## Starting design

The target was a PepSY domain-containing protein from Acinetobacter, and the binder was an antibody Fv made of a heavy and a light variable domain. No measured affinities support the rankings given here; outcomes and structures alike were computed.

Target sequence: MKFNIKKILTFLTLAISLAFFSNYMTNRDYKKNEKNIAQIFQQDTELHEKYGTIENYKLRKSGWYSGDSQEHTPYYYYHFYIKGNLKDGVIELKTYENQEKYAIKYIQ

Starting design, heavy and light chains: VH: EVQLVQSGPELKKPGASVKVSCKASGYTFTDGFMNWVRQAPGQGLEWMGWIDTDTGETTYADDFKGRFVFSLDTSVSTAYLQISSLKAEDTAVYYCERDVTGDNWGQGTLVTVSS VL: DIQVTQSPSSLSASVGDRVTITCITSTDVEYFLNWYQQKPGKVPKLLISGASTLQPGVPSRFSGSGSGTDFTLTISSLQPEDVATYYCLQFSVDYDTFGQGTKVEIK

This is the structural model for those sequences.
Amino acid sequence: MKFNIKKILTFLTLAISLAFFSNYMTNRDYKKNEKNIAQIFQQDTELHEKYGTIENYKLRKSGWYSGDSQEHTPYYYYHFYIKGNLKDGVIELKTYENQEKYAIKYIQ
Amino acid sequence: EVQLVQSGPELKKPGASVKVSCKASGYTFTDGFMNWVRQAPGQGLEWMGWIDTDTGETTYADDFKGRFVFSLDTSVSTAYLQISSLKAEDTAVYYCERDVTGDNWGQGTLVTVSS
Amino acid sequence: DIQVTQSPSSLSASVGDRVTITCITSTDVEYFLNWYQQKPGKVPKLLISGASTLQPGVPSRFSGSGSGTDFTLTISSLQPEDVATYYCLQFSVDYDTFGQGTKVEIK
Repeated sequence: MKFNIKKILTFLTLAISLAFFSNYMTNRDYKKNEKNIAQIFQQDTELHEKYGTIENYKLRKSGWYSGDSQEHTPYYYYHFYIKGNLKDGVIELKTYENQEKYAIKYIQ
Repeated sequence: EVQLVQSGPELKKPGASVKVSCKASGYTFTDGFMNWVRQAPGQGLEWMGWIDTDTGETTYADDFKGRFVFSLDTSVSTAYLQISSLKAEDTAVYYCERDVTGDNWGQGTLVTVSS
Repeated sequence: DIQVTQSPSSLSASVGDRVTITCITSTDVEYFLNWYQQKPGKVPKLLISGASTLQPGVPSRFSGSGSGTDFTLTISSLQPEDVATYYCLQFSVDYDTFGQGTKVEIK
């Protein structure tokens, strides 16, 4: 039984395309909110109490929740590694479309 | 006190399946990620992937896409690793580990695959 | 995928020696690299996070430095209890990569 090279190449192309699309969508959501996120990290006092001055941070994962009938407001969520001058950690940041509200969950 | 307690050692034949559990306590299970790490006998650590314990979303390292499946039961704060179509080269200790900044590892689960 | 290469693969040194272990990554990982210690028969232990942040309870003879692609773990004065295998881990992207490990022994 011979492998069909065209089927294999088609499958690999689709898999690669899906991976790039997923990365693109994740990066696009972050870039739309990048200035707001940076401002939050500069200004949030509880974050600074936990980690000190934020020296660096890295997006590890992000996504979007469309909401449901019990949660009326869609939100973006971001998992960041935080490198602070007191402590390193991981947080979940939620931002909302109006960008005035946000919530931080301290994972570590 | 944070603890990750894994299920006991498994002895399996090639072609079988195994499901390793990792029960978390001492923290809010749905806050973050759970990593799975493999260590074959006498070999180094291999990152297998992670699962978001809130959403169930997974990321697998390339070598572990396919026969390796992460899952959760949040009602009992437990993460699972299932390996199907076991091969001899799957013989290893499998660790769960709370996210990269945590110093919390399960004790490891030895899975032995032998004919 | 990001390659992570540790060197040396093993080393043997005397008590009191300065030991250095290096990790080289194929892509700029900024500061997103951890160091782990695994003693024989034990689970791994996080020593240093974010290239340079020493974890609580880790002796001050351990230090980490570097950024980008070149990283170093240093043990300023090797002790008998430091016999272990040391691993670096990059986490700059949505997947992690361990180095292959460096086994440290006492002469």

Residues are numbered sequentially along each chain as shown. In the starting model, the antibody lay across strands of the target with many basic side chains. On the heavy chain, Asp31 (CDR-H1) and Asp52 (CDR-H2) formed salt bridges with target Lys105 and Lys61, Trp50 (CDR-H2) packed against Arg60, and Arg98 (CDR-H3) hydrogen-bonded to the backbone of Ile107. On the light chain, Tyr31 and Phe32 (CDR-L1) and Phe91 (CDR-L3) covered Lys83, Tyr57, Lys58 and Tyr81. Light Ser49, Ser52 and Thr53 hydrogen-bonded around Lys83 and Asp88, and Asp96 (CDR-L3) paired with Arg60. One feature looked unfavorable: heavy Asp54 lay near target Glu92, which has the same charge.

Each step below changed the best design so far, called the parent sequence.

## Step 1: heavy Asp99, light Tyr31, Phe32 and Gly50

Heavy Asp99 to Phe was combined with light Tyr31 to Gln, Phe32 to Asp and Gly50 to Asp. The combination ranked worse, and the starting design remained the parent sequence. Phe32 had packed on target Tyr57, Lys58 and Tyr81, Tyr31 had covered Lys83, and the backbone of Gly50 (CDR-L2) had hydrogen-bonded to Tyr81 and Lys83. The variant's binding pose was not reliably predicted, so its new contacts cannot be read. Losing two aromatic side chains beside the target's tyrosines may have contributed, but the four effects cannot be separated.

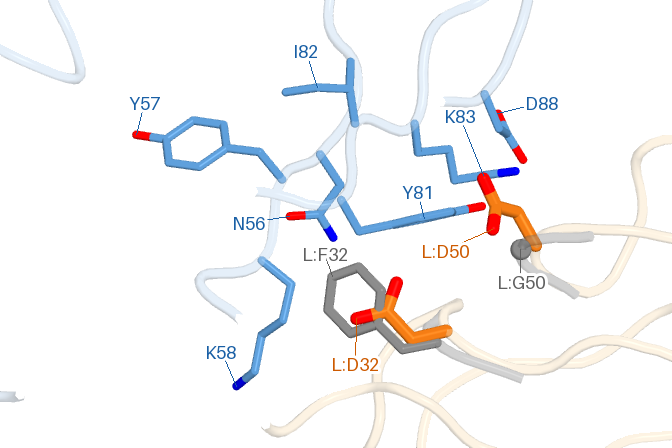
Light Phe32 to Asp and Gly50 to Asp near target Tyr57, Lys58, Tyr81 and Lys83, laid onto the earlier pose, with old side chains gray, new ones orange and target residues blue. Dashes in these pictures mark polar contacts in a single prediction; the text counts only contacts that most of the models share.

## Step 2: heavy Thr101 and light Tyr31

Two substitutions, heavy Thr101 to Gly and light Tyr31 to Phe, ranked better together and became the new parent sequence. Thr101, in CDR-H3, had packed on target Tyr81, Gly89 and Val90 and hydrogen-bonded to Gln108; Gly101 kept only a slight contact with Gln108. Phe31, in CDR-L1, still packed on Lys83, as Tyr31 had. The contacts therefore do not explain the gain, and the pair leaves open which substitution mattered.

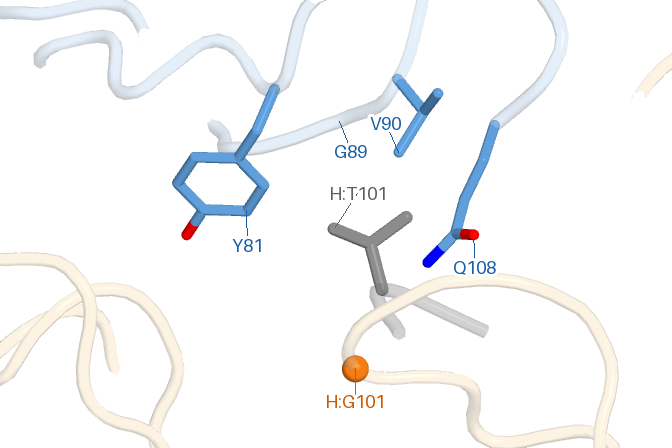
Heavy Thr101 to Gly, with target Tyr81, Gly89, Val90 and Gln108.

## Step 3: light Phe32

Light Phe32 to Leu, a single substitution in CDR-L1, ranked better and was carried forward. Phe32 had packed on target Tyr57, Lys58 and Tyr81, whereas Leu32 held only the last two. Neighboring residues changed as well: light Glu30 gained a salt bridge with Lys58, Phe31 now packed on Tyr57, and the backbone of Gly50 hydrogen-bonded to Asp88. Heavy Asp52 lost its packing on Lys61, and light Ser92 its backbone hydrogen bond to Lys58. A smaller hydrophobic side chain probably left room for the new charge pair at Lys58.

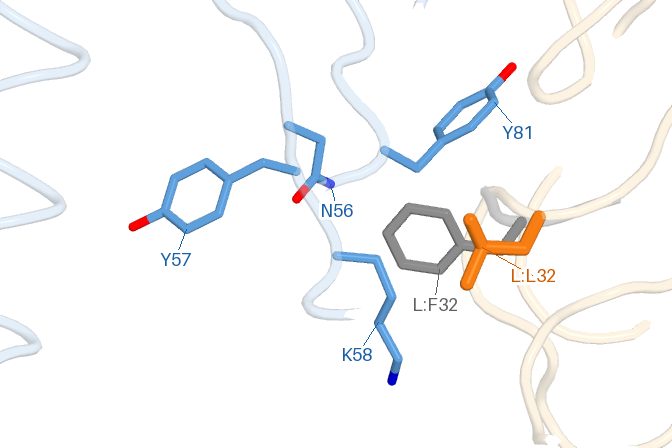
Light Phe32 to Leu, with target Asn56, Tyr57, Lys58 and Tyr81.

## Step 4: heavy Asp31 and Trp50, light Thr53 and Phe91

This step joined heavy Asp31 to Gln and Trp50 to Gln with light Thr53 to Tyr and Phe91 to Val. It ranked far worse, so the parent sequence stood. Before the change, Asp31 paired with target Lys105, Trp50 packed on Arg60, Thr53 hydrogen-bonded to Lys83 and Asp88, and Phe91 packed on Tyr81. No dependable pose was predicted afterwards. Glutamine at heavy 31 removes the negative charge facing Lys105, one plausible cost among four changes that were not tested separately.

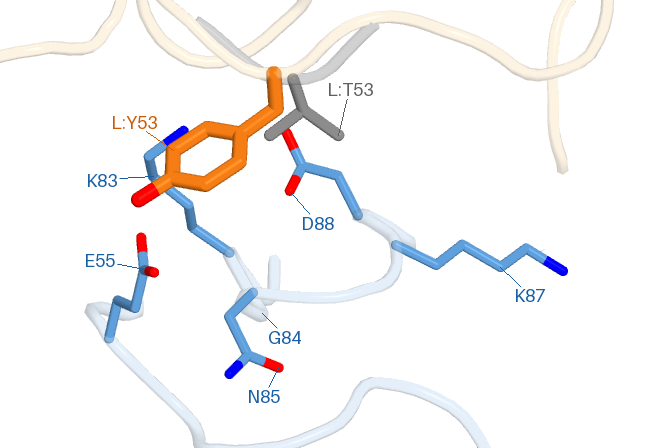
Light Thr53 to Tyr near target Lys83, Lys87 and Asp88, laid onto the earlier pose.

## Step 5: light Glu30

On its own, light Glu30 to Gln ranked worse and was not kept. Glu30, in CDR-L1, had formed a salt bridge with target Lys58; Gln30 made only a marginal contact with the same lysine. The two side chains are similar in size but differ in charge, so the likely cause is the lost attraction between Glu30 and Lys58.

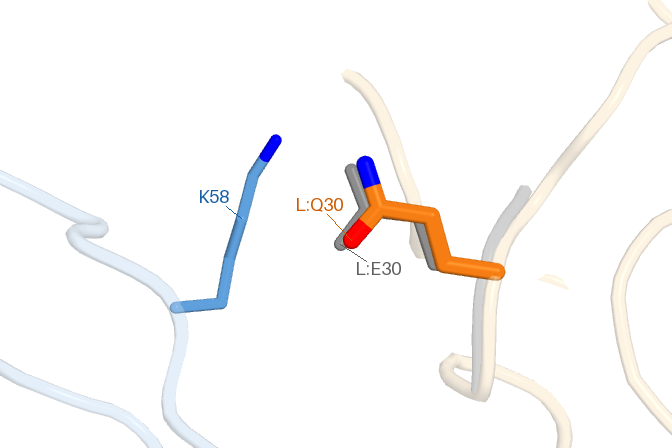
Light Glu30 to Gln beside target Lys58.

## Step 6: light Thr53

Light Thr53 to Asn, again a single substitution, ranked far worse, and the parent sequence was retained. Thr53, in CDR-L2, had hydrogen-bonded to target Lys83 and Asp88 and packed on Lys87 and Asp88. The Asn53 variant had no trustworthy pose. Asparagine is also polar, so polarity alone did not appear to be enough; the site may depend on threonine's particular size and shape.

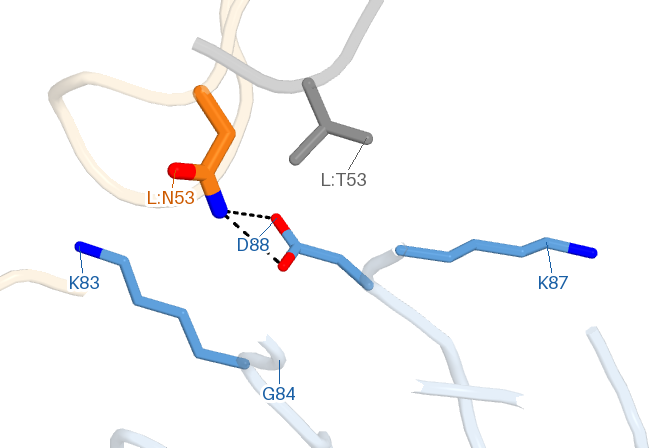
Light Thr53 to Asn, with target Lys83, Gly84, Lys87 and Asp88.

## Step 7: light Glu30 and Val93

Light Glu30 to Gln returned, now with Val93 to Pro in CDR-L3. The pair ranked far worse and was set aside. Glu30 had been paired with target Lys58, while Val93 had made no steady contact with the target. The new pose was too uncertain to interpret. Losing the charge at position 30 had already ranked worse by itself, but how much Pro93 added in this setting remains unknown.

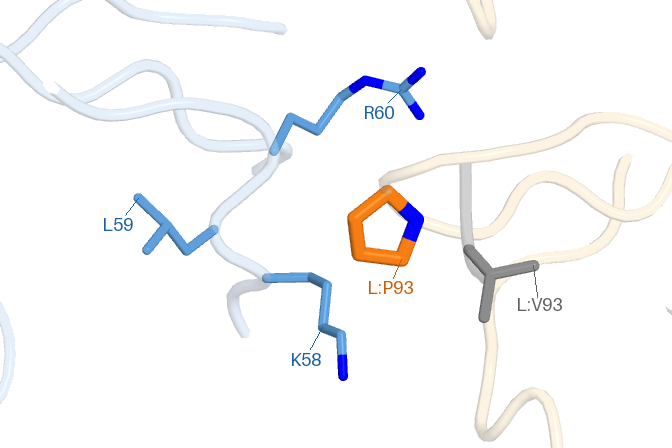
Light Val93 to Pro, with target Lys58, Leu59 and Arg60.

## Step 8: heavy Asp31 and Arg98

Heavy Asp31 to Ser and Arg98 to Glu together ranked far worse, leaving the parent sequence in place. Asp31 had formed a salt bridge with target Lys105 and packed on Ile107. Arg98, in CDR-H3, had used its side chain to hydrogen-bond to the backbone of Ile107 and had also packed on Gln108. The variant could not be placed with confidence. One substitution removed a charge and the other reversed one, which plausibly weakened this edge of the interface, although neither was tested alone.

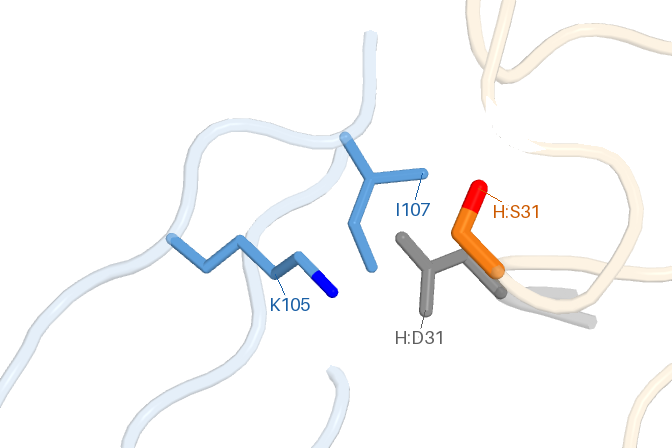
Heavy Asp31 to Ser near target Lys105 and Ile107, laid onto the earlier pose.

## Step 9: heavy Gly101

Heavy Gly101 to Tyr, tested alone, ranked about the same as the parent sequence, which was kept. Glycine had made only slight contacts in CDR-H3, whereas Tyr101 packed on target Tyr81, Asp88, Gly89 and Val90. Elsewhere, heavy Phe33 gained packing on Arg60, but the backbone of light Gly50 lost its hydrogen bond to Tyr81 and light Phe31 its packing on that tyrosine. These gains and losses may have offset each other.

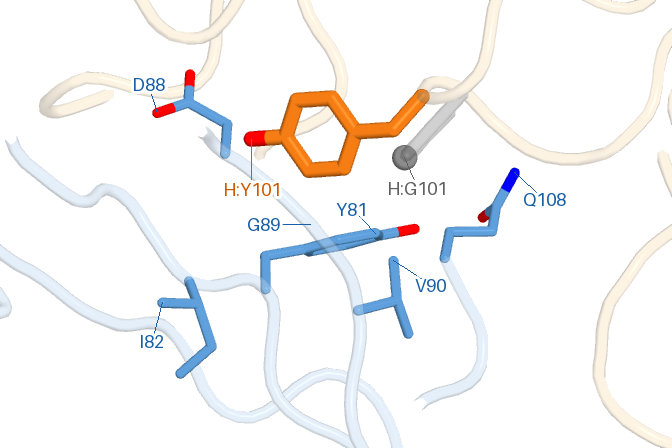
Heavy Gly101 to Tyr, with target Tyr81, Asp88, Gly89, Val90 and Gln108.

## Step 10: heavy Arg98 and light Phe31

With heavy Arg98 to Tyr and light Phe31 to Ile made together, the design ranked far worse, and neither substitution was adopted. Arg98 had bonded to the backbone of target Ile107, while Phe31 had packed on Asn56, Tyr57, Tyr81 and Lys83. The resulting pose was unreliable. Isoleucine is hydrophobic but lacks an aromatic ring, which may matter beside two tyrosines and a lysine; the effect of losing Arg98 cannot be separated from it.

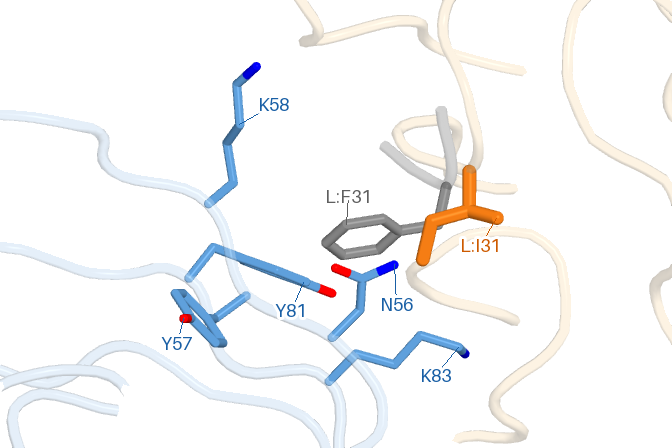
Light Phe31 to Ile near target Asn56, Tyr57, Tyr81 and Lys83, laid onto the earlier pose.

## Step 11: light Gly50 and Phe91

Light Gly50 to Ser and Phe91 to Tyr ranked worse as a pair, so the parent sequence did not change. The backbone of Gly50 had hydrogen-bonded to target Tyr81, Lys83 and Asp88; Ser50 instead packed on Lys83 and hydrogen-bonded to Asp88. Tyr91 still packed on Tyr81, as Phe91 had. Light Ser49 and Thr53 also lost packing on Asp88 and Lys87, respectively. Even a small side chain at position 50 may disturb the close backbone contacts there.

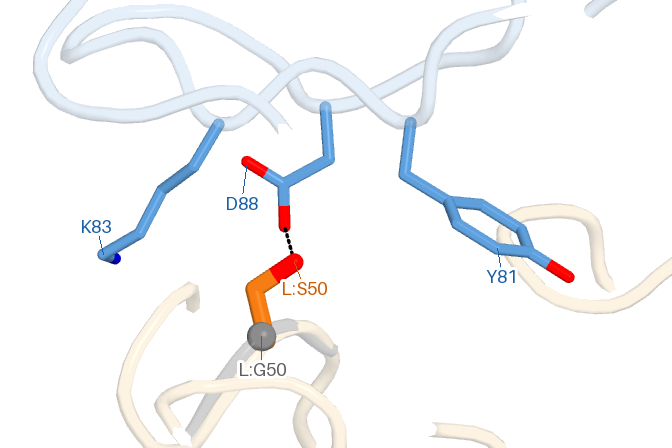
Light Gly50 to Ser, with target Tyr81, Lys83 and Asp88.

## Step 12: heavy Gly102, light Glu30, Ser49 and Gly50

Heavy Gly102 to Gln was combined with light Glu30 to Gln, Ser49 to Lys and Gly50 to Ala. The result ranked far worse, and the parent sequence was kept. Gly102 had touched target Gln108 only lightly, but Glu30 had paired with Lys58, Ser49 had hydrogen-bonded to Asp88, and the backbone of Gly50 had bonded to Tyr81, Lys83 and Asp88. No firm pose emerged. Removing a negative charge and adding a positive one near a lysine-rich surface is a plausible part of the loss, but not one this step isolates.

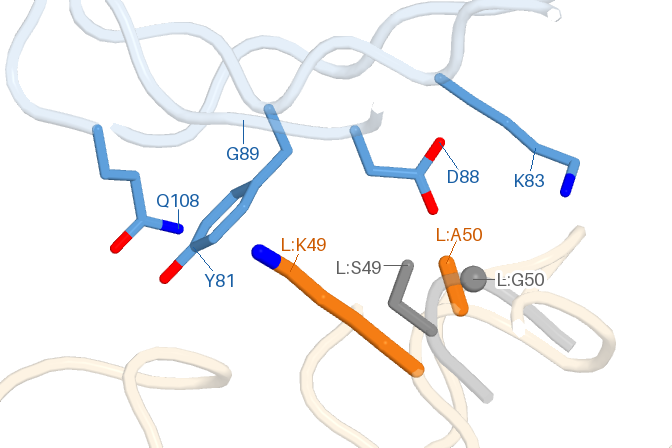
Light Ser49 to Lys and Gly50 to Ala, with target Tyr81, Lys83 and Asp88.

## Step 13: light Ser49

Light Ser49 to Thr, a single substitution, ranked far worse and was dropped. Ser49 is a framework residue next to CDR-L2; it had hydrogen-bonded to target Asp88 and packed against it. The pose with Thr49 was not dependable. Threonine keeps the hydroxyl group and adds only a methyl group, so tight space around this residue is the likeliest explanation.

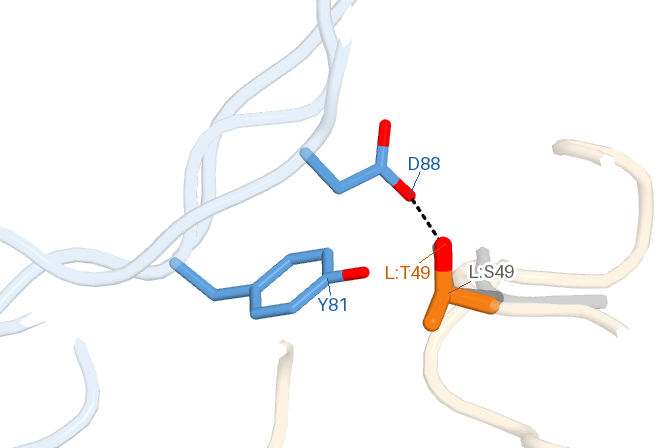
Light Ser49 to Thr, with target Tyr81 and Asp88.

## Step 14: heavy Trp50, light Ser92, Val93 and Asp94

Heavy Trp50 to Asn was made with three CDR-L3 substitutions: light Ser92 to Asp, Val93 to Pro and Asp94 to Pro. Together they ranked better and formed the new parent sequence. Asn50 gave up most of Trp50's packing on target Arg60. Asp92, however, formed a salt bridge with Lys58, where Ser92 had made little contact, and Pro93 packed on the same lysine. Position 94 touched nothing steadily before or after. The added negative charge facing Lys58 probably helped, though credit belongs to the group.

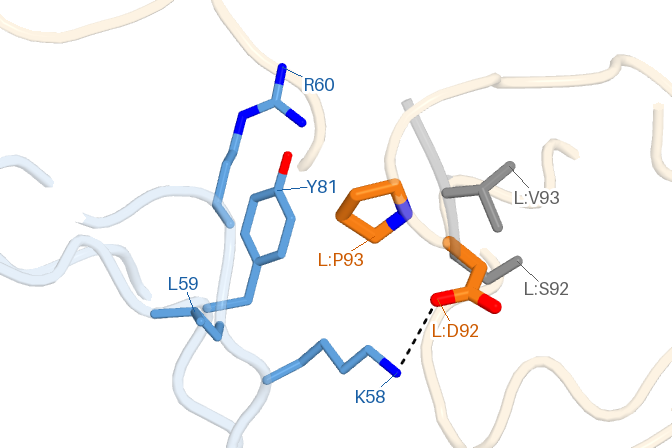
Light Val93 to Pro and Ser92 to Asp, with target Lys58, Leu59, Arg60 and Tyr81.

## Step 15: light Phe31

Light Phe31 to Leu, made alone, ranked worse, and the parent sequence remained. Phe31 had packed on target Asn56, Tyr57, Lys58, Tyr81 and Lys83; Leu31 kept only Lys83. Light Glu30 gained a hydrogen bond to Asn56, but the backbone of Gly50 lost its bond to Lys83. Leucine lacks the flat aromatic surface of phenylalanine, which probably accounts for much of the lost packing.

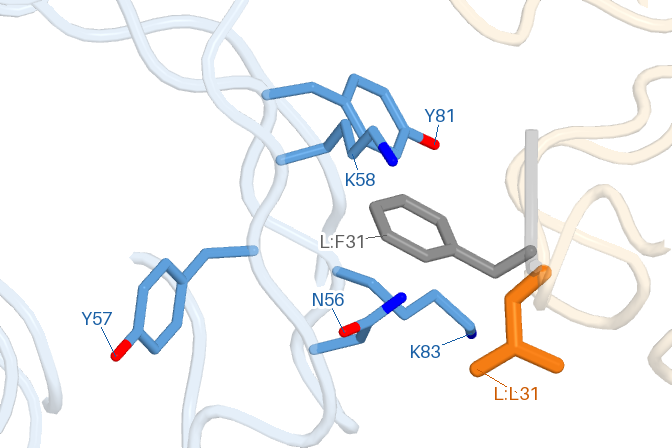
Light Phe31 to Leu, with target Asn56, Tyr57, Lys58, Tyr81 and Lys83.

## Step 16: light Glu30 and Ser52

Light Glu30 to Trp and Ser52 to Phe ranked far worse together and were not carried forward. Glu30 had held its salt bridge with target Lys58, and Ser52, in CDR-L2, had hydrogen-bonded to Lys83. The new arrangement could not be predicted reliably. Both substitutions replaced a polar side chain facing a lysine with a bulky aromatic one, a likely but shared source of the loss.

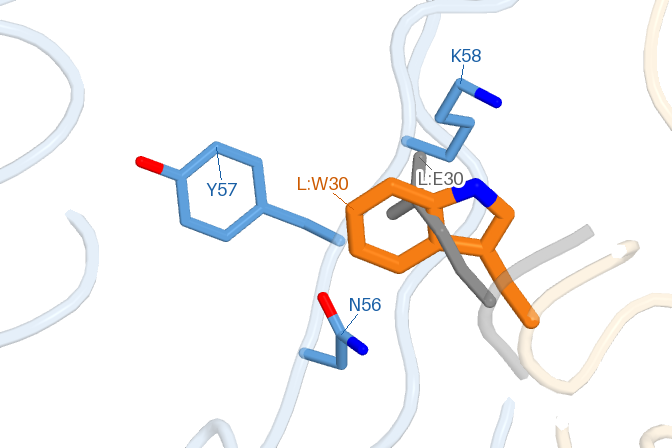
Light Glu30 to Trp, with target Asn56, Tyr57 and Lys58.

## Step 17: heavy Asp99 and Gly102, light Phe31 and Ser52

The substitutions were heavy Asp99 to Glu and Gly102 to Ser, with light Phe31 to Lys and Ser52 to Phe. This set ranked far worse, and the parent sequence was unchanged. Asp99, in CDR-H3, had formed a salt bridge with target Arg60 and a hydrogen bond to Tyr81; Phe31 had packed broadly, and Ser52 had bonded to Lys83. The pose was again unclear. Lys31 would bring a positive charge toward Lys58 and Lys83, a probable source of repulsion, but the other three changes may also have mattered.

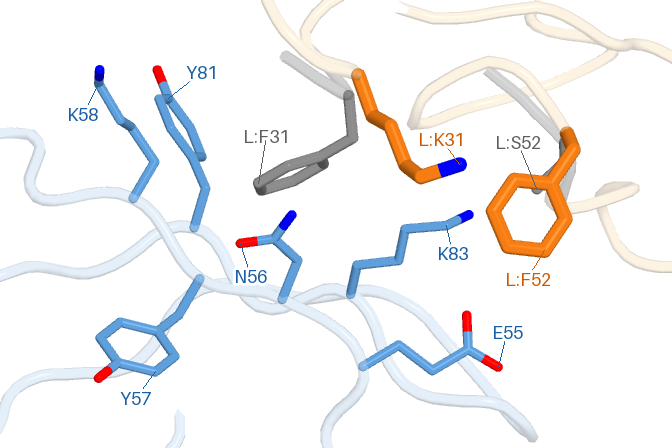
Light Phe31 to Lys and Ser52 to Phe near target Tyr57, Lys58, Tyr81 and Lys83, laid onto the earlier pose.

## Step 18: heavy Asp52 and Val100, light Phe31 and Pro93

Finally, heavy Asp52 to His and Val100 to Tyr were joined with light Phe31 to Tyr and Pro93 to Val. The group ranked far worse and was not adopted. The antibody shifted on the target. His52 lost the salt bridge with Lys61, packing on Tyr77 and hydrogen-bonding to Glu92 instead. Tyr100 gained contacts with Arg60, but Tyr31 no longer packed on Tyr57 or Lys58, and Val93 moved from Lys58 to Arg60. Heavy Asp31 also lost its salt bridge with Lys105. Fewer charge pairs with the target's lysines may explain part of the drop.

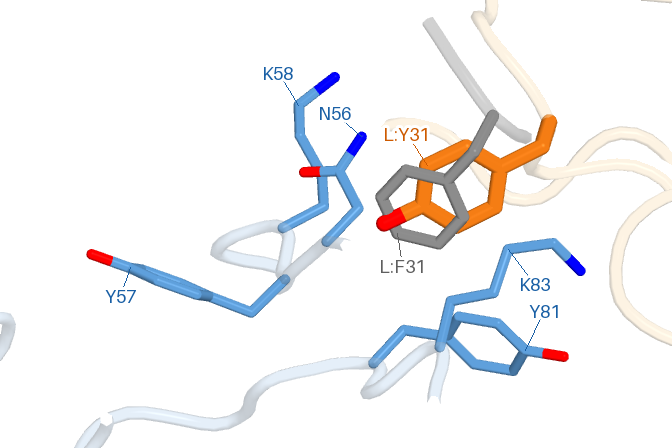
Light Phe31 to Tyr, with target Asn56, Tyr57, Lys58, Tyr81 and Lys83.

## Final design

The parent sequence from step 14 was therefore the best overall, and it ranked far better than the starting design. It carries heavy Trp50 to Asn and Thr101 to Gly, and light Tyr31 to Phe, Phe32 to Leu, Ser92 to Asp, Val93 to Pro and Asp94 to Pro.

Final design, heavy and light chains: VH: EVQLVQSGPELKKPGASVKVSCKASGYTFTDGFMNWVRQAPGQGLEWMGNIDTDTGETTYADDFKGRFVFSLDTSVSTAYLQISSLKAEDTAVYYCERDVGGDNWGQGTLVTVSS VL: DIQVTQSPSSLSASVGDRVTITCITSTDVEFLLNWYQQKPGKVPKLLISGASTLQPGVPSRFSGSGSGTDFTLTISSLQPEDVATYYCLQFDPPYDTFGQGTKVEIK

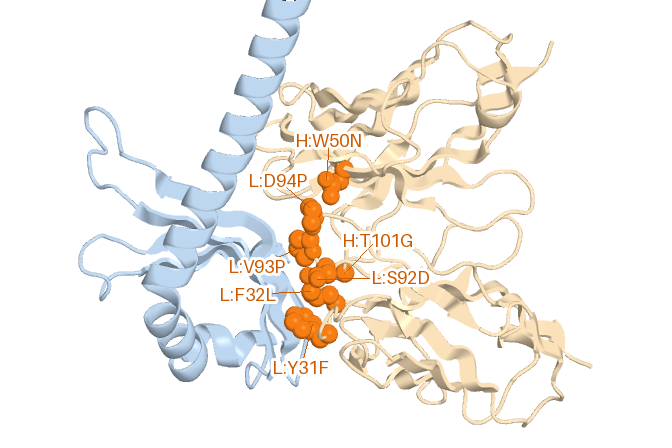
The whole final complex, with the target pale blue, the binder pale orange and the side chains that differ from the start shown as orange spheres.

## What this target wants from a binder

The predictions favor negative charge opposite the target's basic side chains. Light Glu30 is the clearest case, since losing its charge alone ranked worse. Light Asp92 also faces Lys58, but it arrived with other changes. Heavy Asp31, Asp52 and Asp99 pair with Lys105, Lys61 and Arg60, and every set that altered one of them ranked lower, though none was tested alone.

At light 31, phenylalanine is favored: leucine alone ranked worse, and sets with isoleucine, lysine or tyrosine ranked far worse. Next to it, at light 32, leucine was preferred to phenylalanine.

Around Lys83 and Asp88, the predictions favor keeping small residues in place. Light Ser49 and Thr53 did not tolerate even modest single changes, and light Gly50 and Ser52 were altered only within sets that ranked lower. Heavy Arg98 is best kept for its bond to the backbone of Ile107, with the same caution about combined changes. Heavy 101 is more forgiving, as glycine and tyrosine ranked about the same.

What to avoid, then, is added positive charge near the lysines, bulk in the tight light-chain sites, and the loss of the aromatic ring at light 31.